Scientist: The target is the flagellar protein FliT from Methylicorpusculum: MNAATLEQALDLTEQMLMLALQQEWEQLNQLEALQRETIQSFFNQGAVLTQNDQSLIIKINSLLDQVIALSEDQMHSLNDQMTQMKKGRAAAKAYGQGEP

The starting antibody Fv, numbered sequentially along each chain, is: VH: EVQLVESGGGLVQPGGSLRLSCAASGFTFSDYAIHWVRQAPGKGLEWVAGIIISNGNTYYADSVKGRFTISADTSKNTAYLQMNSLRAEDTAVYYCARSTPGGSSRLKYWGQGTLVTVSS VL: DIQMTQSPSSLSASVGDRVTITCRASQDVLYRLAWYQQKPGKAPKLLISWGDVLESGVPSRFSGSGSGTDFTLTISSLQPEDFATYYCQQSLFGTATFGQGTKVEIK

Predicted starting complex, target first:
Amino acid sequence: MNAATLEQALDLTEQMLMLALQQEWEQLNQLEALQRETIQSFFNQGAVLTQNDQSLIIKINSLLDQVIALSEDQMHSLNDQMTQMKKGRAAAKAYGQGEP
Amino acid sequence: EVQLVESGGGLVQPGGSLRLSCAASGFTFSDYAIHWVRQAPGKGLEWVAGIIISNGNTYYADSVKGRFTISADTSKNTAYLQMNSLRAEDTAVYYCARSTPGGSSRLKYWGQGTLVTVSS
Amino acid sequence: DIQMTQSPSSLSASVGDRVTITCRASQDVLYRLAWYQQKPGKAPKLLISWGDVLESGVPSRFSGSGSGTDFTLTISSLQPEDFATYYCQQSLFGTATFGQGTKVEIK
């Protein structure tokens, strides 16, 4: 078992972006837990951050921002669909209830 | 120590078949991905195929799709490249290489290569 | 497939020169770009990963830059042992595509 590394975390983060782009949200949630654990394990080792480490952290954060943006867009789309469904149900309910 | 040893190369006629093996040792096979990369005489590197051992996902270059199949046997720590419908342009030294887990194709460890010659 | 185009195809330089090799991807490959050195009769050696992360044991005269579609390998002061062919390689979405190579000859 290799110690957790930022390269492993970056690789997981890119996989998360790929899953988000493919709208594979369940698999994304599973991978997010592993990515978070990998990041935490790396920092718990107490290693002194190298220039390579700093470069990797910047890349990880950049990709996470993209994953978050895609996830928020999905939440917005679901909210819009629910709003349209509620308008449709309200109209149907009003039509049926308006005939006492 | 990490080792990758290719075998199964040789002379084969056009339209023939050949199976290459990549025997791996010195690491946990299921944690990584294996790739085949070939190099025709006097030419550059050409990625051929890759397999993520943990989930079995496979990937192929367009030039070999439909003719070549990459697989792995975790009980033998060995990856395979089944090459069918071989053509003269498939003549090359074939390397296997190990990448990091999760599909990153950072190829740090390479085998010695095995020569495949496709000729009448 | 993603196409990787290296420039130049070959170059000649003197010991001590600064050498720059470029690699262009046909689409955004994020940070999944690696550089390899290959000497005749040997398997390639990984130099740089993630565009700019230097592999352990690789001399600091090697550096990488870029992201997305445009990447650069720089050798700040060419040494006699740097005579080799250099390849870039993208690794997006489980694939791995090499550039055509750049042969560096020392005068």
């Amino acid at each position: 078992m290799n110690a957790a590394t930022l390269e492993q975390a970056l690789d997981l983060t890119e996989q998360m972006l790929m899953l988000a782009l493919q709208q594979e949200w369940e698999q994304l949630n599973q991978l997010e837990a592993l990515q978070r654990e990998t990041i935490q394990s790396f920092f718990n080792q107490g290693a002194v951050l190298t220039q390579n480490d700093q470069s990797l952290i910047i890349k990880i954060n950049s990709l996470l921002d993209q994953v978050i943006a895609l996830s928020e867009d999905q939440m917005h789309s679901l909210n819009d669909q629910m709003t349209q469904m509620k308008k449709g149900r309200a109209a149907a309910k009003a039509y049926g209830q308006g005939e006492p | 120590e990490v080792q990758l040893v290719e075998s199964g190369g040789g002379l084969v006629q056009p339209g023939g078949s050949l199976r290459l093996s990549c025997a791996a040792s010195g690491f946990t096979f299921s944690d990584y991905a294996i790739h085949w990369v070939r190099q025709a005489p006097g030419k550059g590197l050409e990625w051929v195929a890759g397999i993520i051992i943990s989930n079995g996902n496979t990937y192929y270059a367009d030039s070999v799709k439909g003719r070549f199949t990459i697989s792995a046997d975790t009980s033998k720590n060995t990856a395979y490249l089944q090459m069918n419908s071989l053509r003269a342009e498939d003549t090359a030294v074939y390397y296997c290489a190990r990448s990091t887990p999760g599909g990153s194709s950072r190829l740090k460890y390479w085998g010695q290569g095995t020569l495949v010659t496709v000729s009448s | 497939d993603i196409q990787m185009t290296q420039s130049p195809s070959s170059l000649s330089a003197s010991v001590g020169d600064r050498v720059t090799i470029t690699c262009r991807a046909s689409q955004d490959v994020l940070y999944r770009l690696a550089w390899y050195q290959q000497k005749p009769g040997k398997a390639p050696k990984l130099l740089i990963s993630w565009g700019d992360v230097l592999e352990s044991g690789v001399p600091s005269r090697f550096s990488g830059s870029g992201s997305g579609t445009d990447f650069t390998l720089t050798i700040s002061s060419l040494q006699p042992e740097d005579f080799a062919t250099y390849y870039c390689q993208q690794s997006l979405f489980g694939t791995a595509t090499f550039g055509q190579g750049t042969k560096v000859e020392i005068k």

Colleague: All structures and binding changes here come from a model's assessment of each variant's interface, not from measurement.

Scientist: What happens with heavy-chain G102Y and R106V plus light-chain L30M and L92K?

Colleague: They are predicted to boost binding, and this design becomes the template. In CDR-H3, heavy-chain G102 only grazes target D11 and Q15, whereas tyrosine lies against target E7, Q8 and D11. R106V gives up a salt bridge to target E7. In the light chain, M30 extends leucine's contact with target L17 to E14 and M18, and K92 newly reaches target M18. Broader packing may outweigh the lost salt bridge, but no single mutation can take the credit.

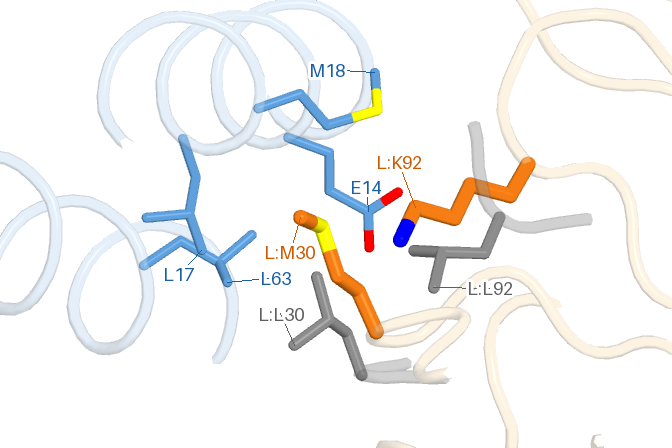
Light-chain L30M and L92K beside target E14, L17, M18 and L63, with old side chains gray, new ones orange and target residues blue. Only one of the repeated predictions is pictured each time, with dashes for its possible hydrogen bonds; the discussion ignores those that don't recur across predictions.

Scientist: And heavy-chain G103D on that template?

Colleague: It is predicted to be very harmful. The glycine just brushes target D11, and with aspartate the model finds no reliable binding arrangement. Two neighboring carboxylates would probably repel.

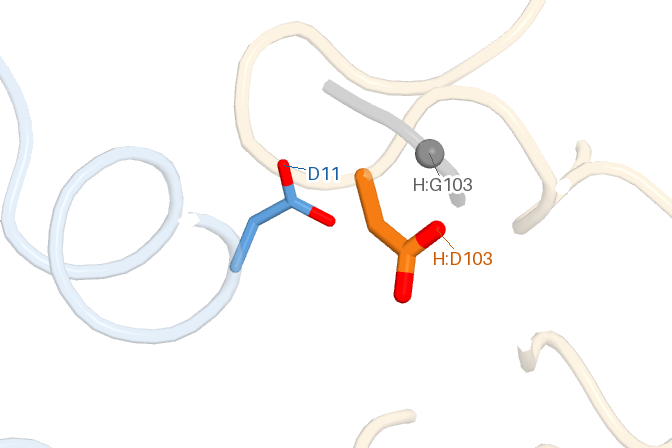
Heavy-chain G103D near target D11, overlaid on the template's pose.

Scientist: How about heavy-chain Y102D with light-chain V29I, M30L and K92L?

Colleague: Predicted binding falls sharply, and the antibody's placement becomes uncertain. Y102D replaces the ring lying on target E7, Q8 and D11 with a negative charge, a plausible cause. But light-chain M30 and K92, both touching target M18, also change, as does V29, which has no lasting contact.

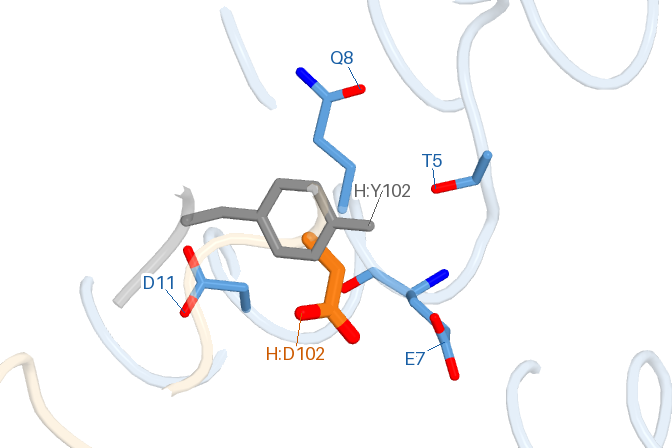
Heavy-chain Y102D with target T5, E7, Q8 and D11, overlaid on the template's pose.

Scientist: What about heavy-chain Y32R with light-chain V29L, Y31R and R32G?

Colleague: The set is predicted to diminish binding greatly, leaving no convincing complex. Heavy-chain Y32 only skims target N2, but the light-chain CDR-L1 mutations hit central contacts. There, Y31 rests against target K59 and L63, and R32 forms salt bridges with target D11 and E14, which glycine cannot do. Either loss could matter.

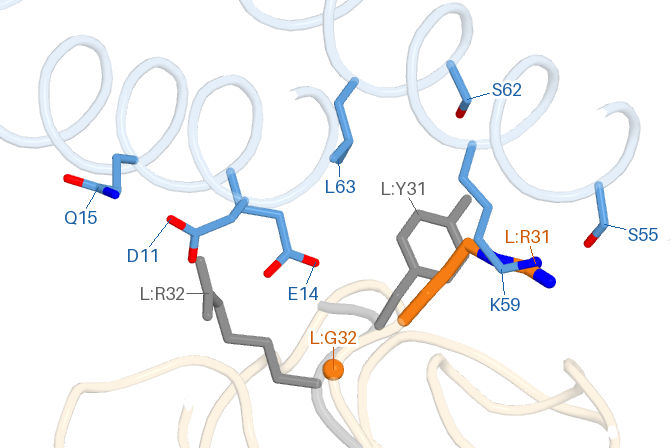
Light-chain Y31R and R32G with target D11, E14, K59 and L63, overlaid on the template's pose.

Scientist: And light-chain Y31K alone?

Colleague: That is predicted to be very harmful. The template's tyrosine hydrogen-bonds to target E14 through its backbone and packs against target K59 and L63. Lysine, which yields no dependable pose, keeps the backbone but lacks the broad ring, and may also repel target K59.

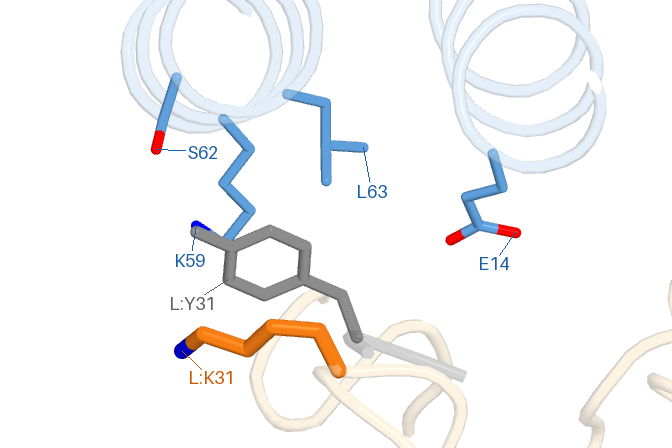
Light-chain Y31K beside target E14, K59, S62 and L63.

Scientist: Suppose heavy-chain Y32R comes with light-chain Y31R, R32Y and F93M?

Colleague: Expected binding drops steeply, with no trustworthy docking. The light chain loses its Y31 ring, and tyrosine cannot replace R32's charge pairing with target D11 and E14. Its F93, which rests on target M18, changes too, so the blame cannot be assigned.

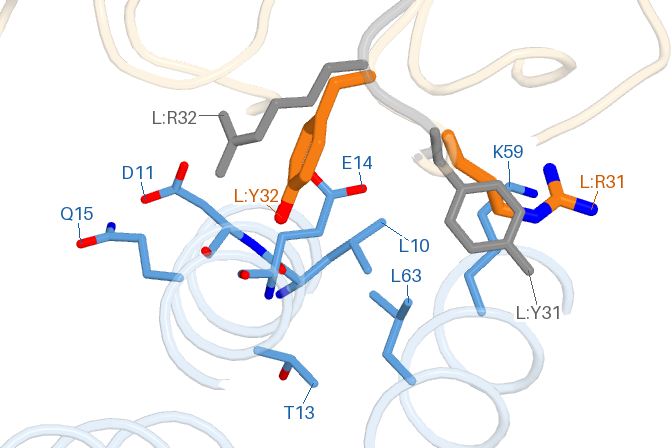
Light-chain R32Y and Y31R with target D11, E14, K59 and L63, overlaid on the template's pose.

Scientist: What does heavy-chain D31Q do?

Colleague: It is predicted to be harmless, with no real gain, so the template stays. This CDR-H1 aspartate touches target N2, while glutamine finds no lasting partner. The pose shifts: heavy-chain T100 gains target D11 and light-chain W50 gains target E14, while heavy-chain Y102 loses target Q8 and light-chain M30 loses target E14 and L17. These changes may roughly cancel.

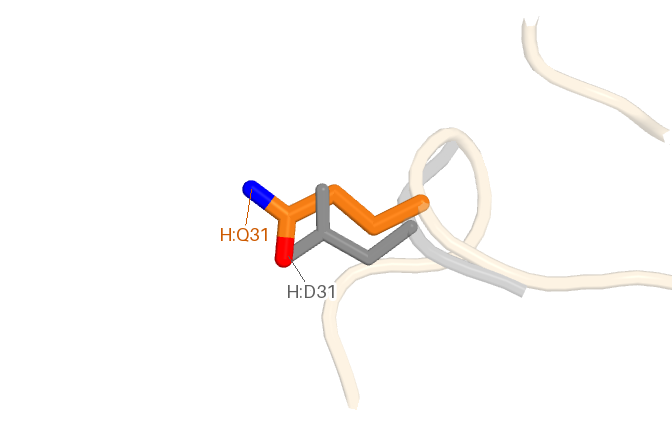
Heavy-chain D31Q, with the template overlaid on the new pose and no target residue close enough to draw.

Scientist: And light-chain W50D?

Colleague: It is predicted to diminish binding severely, and no credible pose emerges. This CDR-L2 tryptophan spans target E7, L10, D11, L56 and K59. Aspartate probably leaves the leucines uncovered while bringing negative charge to an acidic patch.

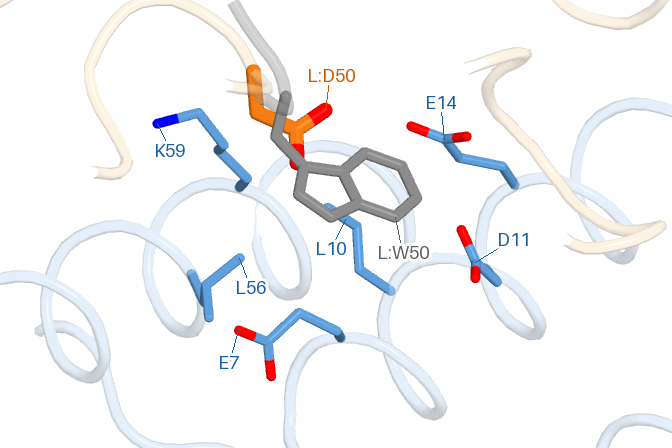
Light-chain W50D among target E7, L10, D11, E14, L56 and K59.

Scientist: How does heavy-chain D31Y fare?

Colleague: It is predicted to be harmful. Like glutamine, tyrosine loses target N2 and shifts the pose, so that loss alone seems no explanation. Heavy-chain Y102 gains target L12 and light-chain W50 gains target E14. However, light-chain M30 loses target E14 and M18, and light-chain Y31 loses its backbone hydrogen bond to target E14. The cost may lie in this loosening of CDR-L1.

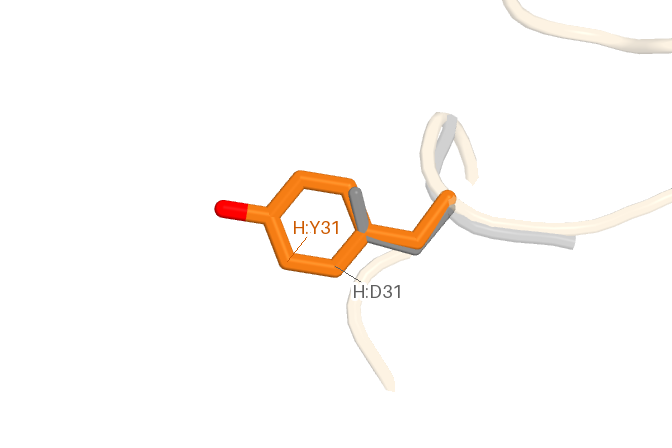
Heavy-chain D31Y, with the template overlaid on the new pose and no target residue close enough to draw.

Scientist: What about heavy-chain Y102D with light-chain M30Y, R32A and D52S?

Colleague: Together they are predicted to be very harmful, and the model cannot settle on a complex. Y102D again puts an acid beside target E7 and D11, and M30Y alters the contact with target L17 and M18. R32A removes the salt bridges to target D11 and E14. Light-chain D52 hydrogen-bonds to target S55 and pairs with target K59, a charge pairing serine cannot keep. Any of these could contribute.

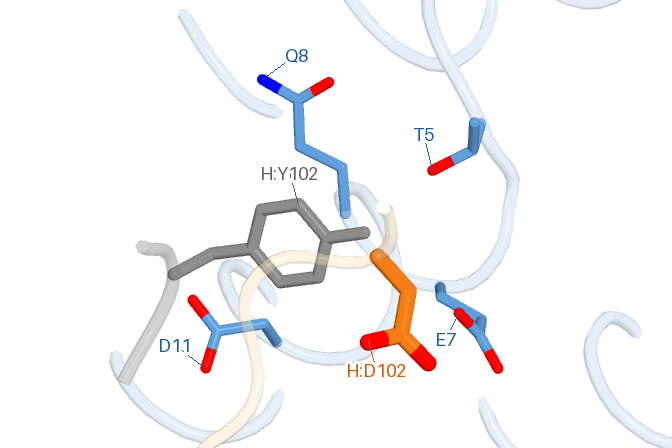
Heavy-chain Y102D beside target T5, E7, Q8 and D11, overlaid on the template's pose.

Scientist: And heavy-chain D31Y and Y102H with light-chain Y31L and F93I?

Colleague: Modelled binding is far weaker, with no well-defined pose. D31Y is already unfavorable alone. The others shrink the aromatic side chains that meet target E7, Q8 and D11, target K59 and L63, and target M18, respectively. Reduced packing is a reasonable guess.

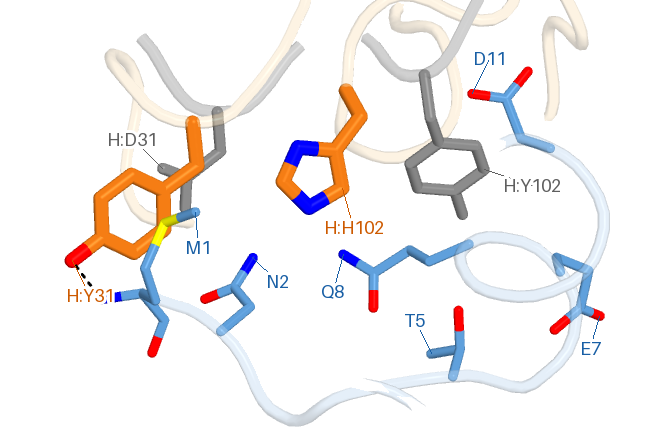
Heavy-chain Y102H and D31Y with target M1, N2, T5, E7, Q8 and D11.

Scientist: What does light-chain Y31T do by itself?

Colleague: It is predicted to diminish binding greatly, leaving the placement unresolved. Threonine is probably too short to cover target K59 and L63. Since it is uncharged, repulsion cannot be the whole explanation at this position.

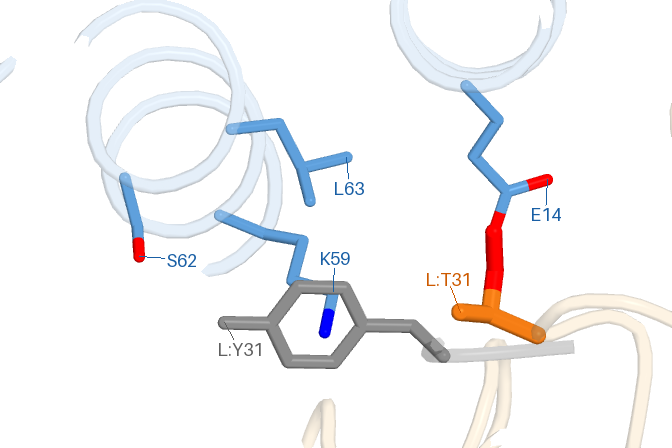
Light-chain Y31T beside target E14, K59, S62 and L63.

Scientist: And heavy-chain D31A and G103Y with light-chain Y31T and F93Y?

Colleague: That design is predicted to be very harmful, again without a reliable complex. Y31T alone does as much, so this says little about trimming the contact with target N2, adding bulk near target D11 or adding a hydroxyl near target M18.

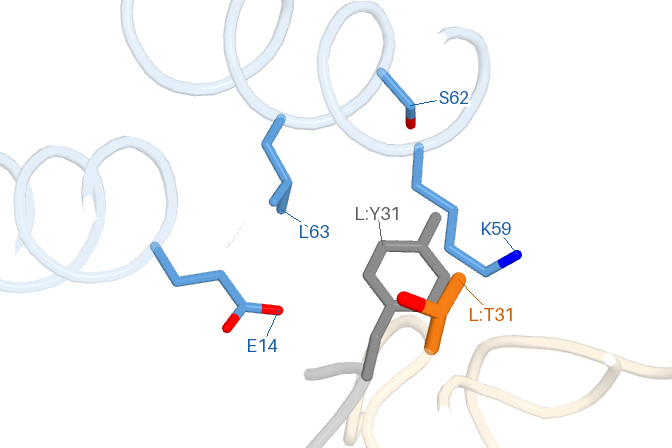
Light-chain Y31T from this combination, with target E14, K59, S62 and L63.

Scientist: How about light-chain Y31S?

Colleague: Predicted binding plunges, and no clear pose remains. Serine has a hydroxyl, as tyrosine does, but little reach toward target K59 and L63. Taken with lysine and threonine, it suggests that the ring is what counts.

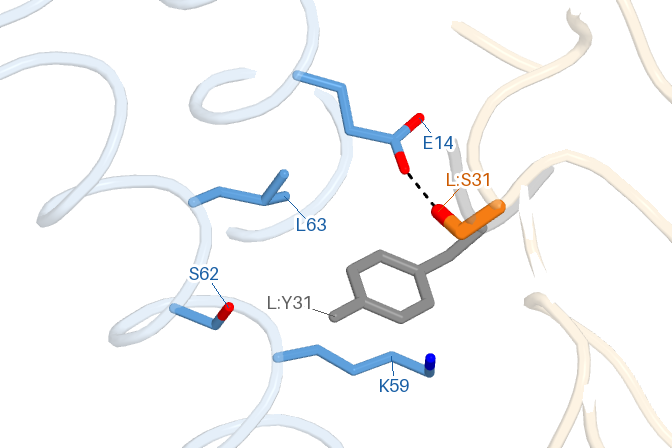
Light-chain Y31S beside target E14, K59, S62 and L63.

Scientist: And heavy-chain G103P?

Colleague: It is predicted to boost binding greatly, and this design becomes the template. The contacts do not explain why: proline grazes target D11 just as glycine does, and light-chain R32 even loses some packing on that residue. Proline may stiffen CDR-H3 in a useful shape, without the charge that aspartate brings.

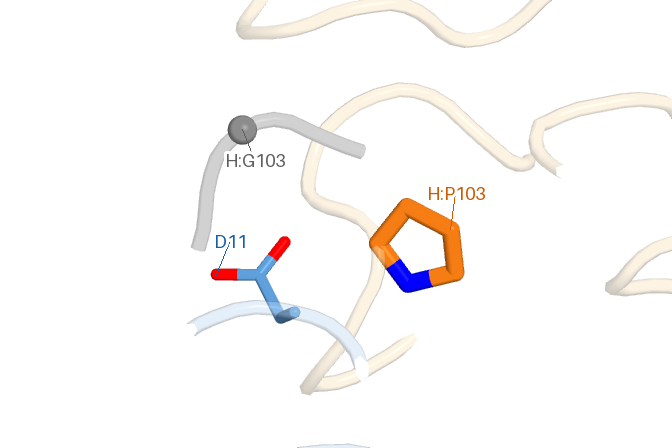
Heavy-chain G103P near target D11, with the previous template overlaid on the new pose.

Scientist: What about heavy-chain D31R and Y102H with light-chain D52E and V53I?

Colleague: They are predicted to be very harmful, so the template stays. The antibody adopts a different pose. Heavy-chain residue 31 moves from the edge of target M1 and N2 to a backbone hydrogen bond with target Q22, and H102 keeps none of tyrosine's contacts. Light-chain residue 52 leaves target S55 and K59 for L34, unfavorably near target E37. Light-chain residue 53 trades target N52 and L56 for Q30 and L31. Which mutation drives the move is unclear.

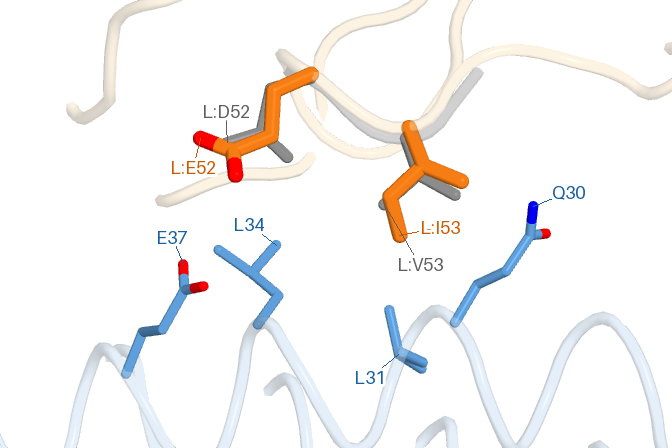
Light-chain V53I and D52E with target Q30, L31, L34 and E37, the template overlaid on the new pose.

Scientist: Which design is best overall?

Colleague: The one carrying heavy-chain G102Y, G103P and R106V with light-chain L30M and L92K. It is predicted to bind far better than the start, with moderate confidence in its interface: VH: EVQLVESGGGLVQPGGSLRLSCAASGFTFSDYAIHWVRQAPGKGLEWVAGIIISNGNTYYADSVKGRFTISADTSKNTAYLQMNSLRAEDTAVYYCARSTPYPSSVLKYWGQGTLVTVSS VL: DIQMTQSPSSLSASVGDRVTITCRASQDVMYRLAWYQQKPGKAPKLLISWGDVLESGVPSRFSGSGSGTDFTLTISSLQPEDFATYYCQQSKFGTATFGQGTKVEIK

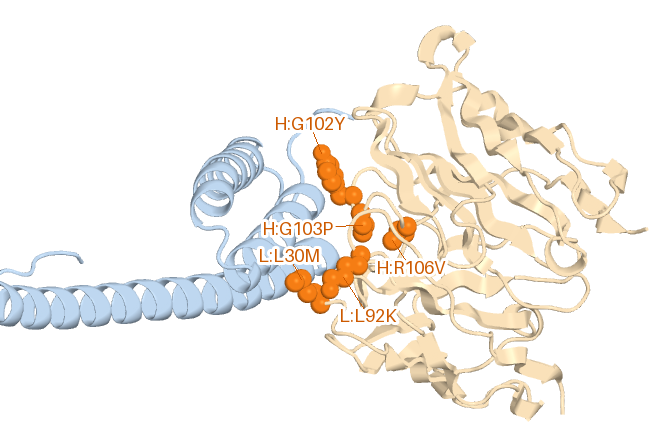
The whole final complex, with the target pale blue, the binder pale orange and the mutated side chains as orange spheres.

Scientist: What does this target want from a binder?

Colleague: The predictions favor broad side chains and matched charges against its helices, mostly from the light chain. The clearest preferences there are the aromatic rings of Y31, over target K59 and L63, and W50, over target L10 and L56.

Other light-chain contacts look worth keeping, though none is tested alone. Positive R32 pairs with target D11 and E14, and negative D52 with target K59. Hydrophobic M30 and F93 cover target M18, while V53 and the L54 backbone meet target N52.

In the heavy chain, the predictions favor proline at 103 and, less certainly, tyrosine at 102 against target E7, Q8 and D11. They disfavor acids near target E7 and D11, small polar residues or lysine at light-chain 31, and tyrosine at heavy-chain 31.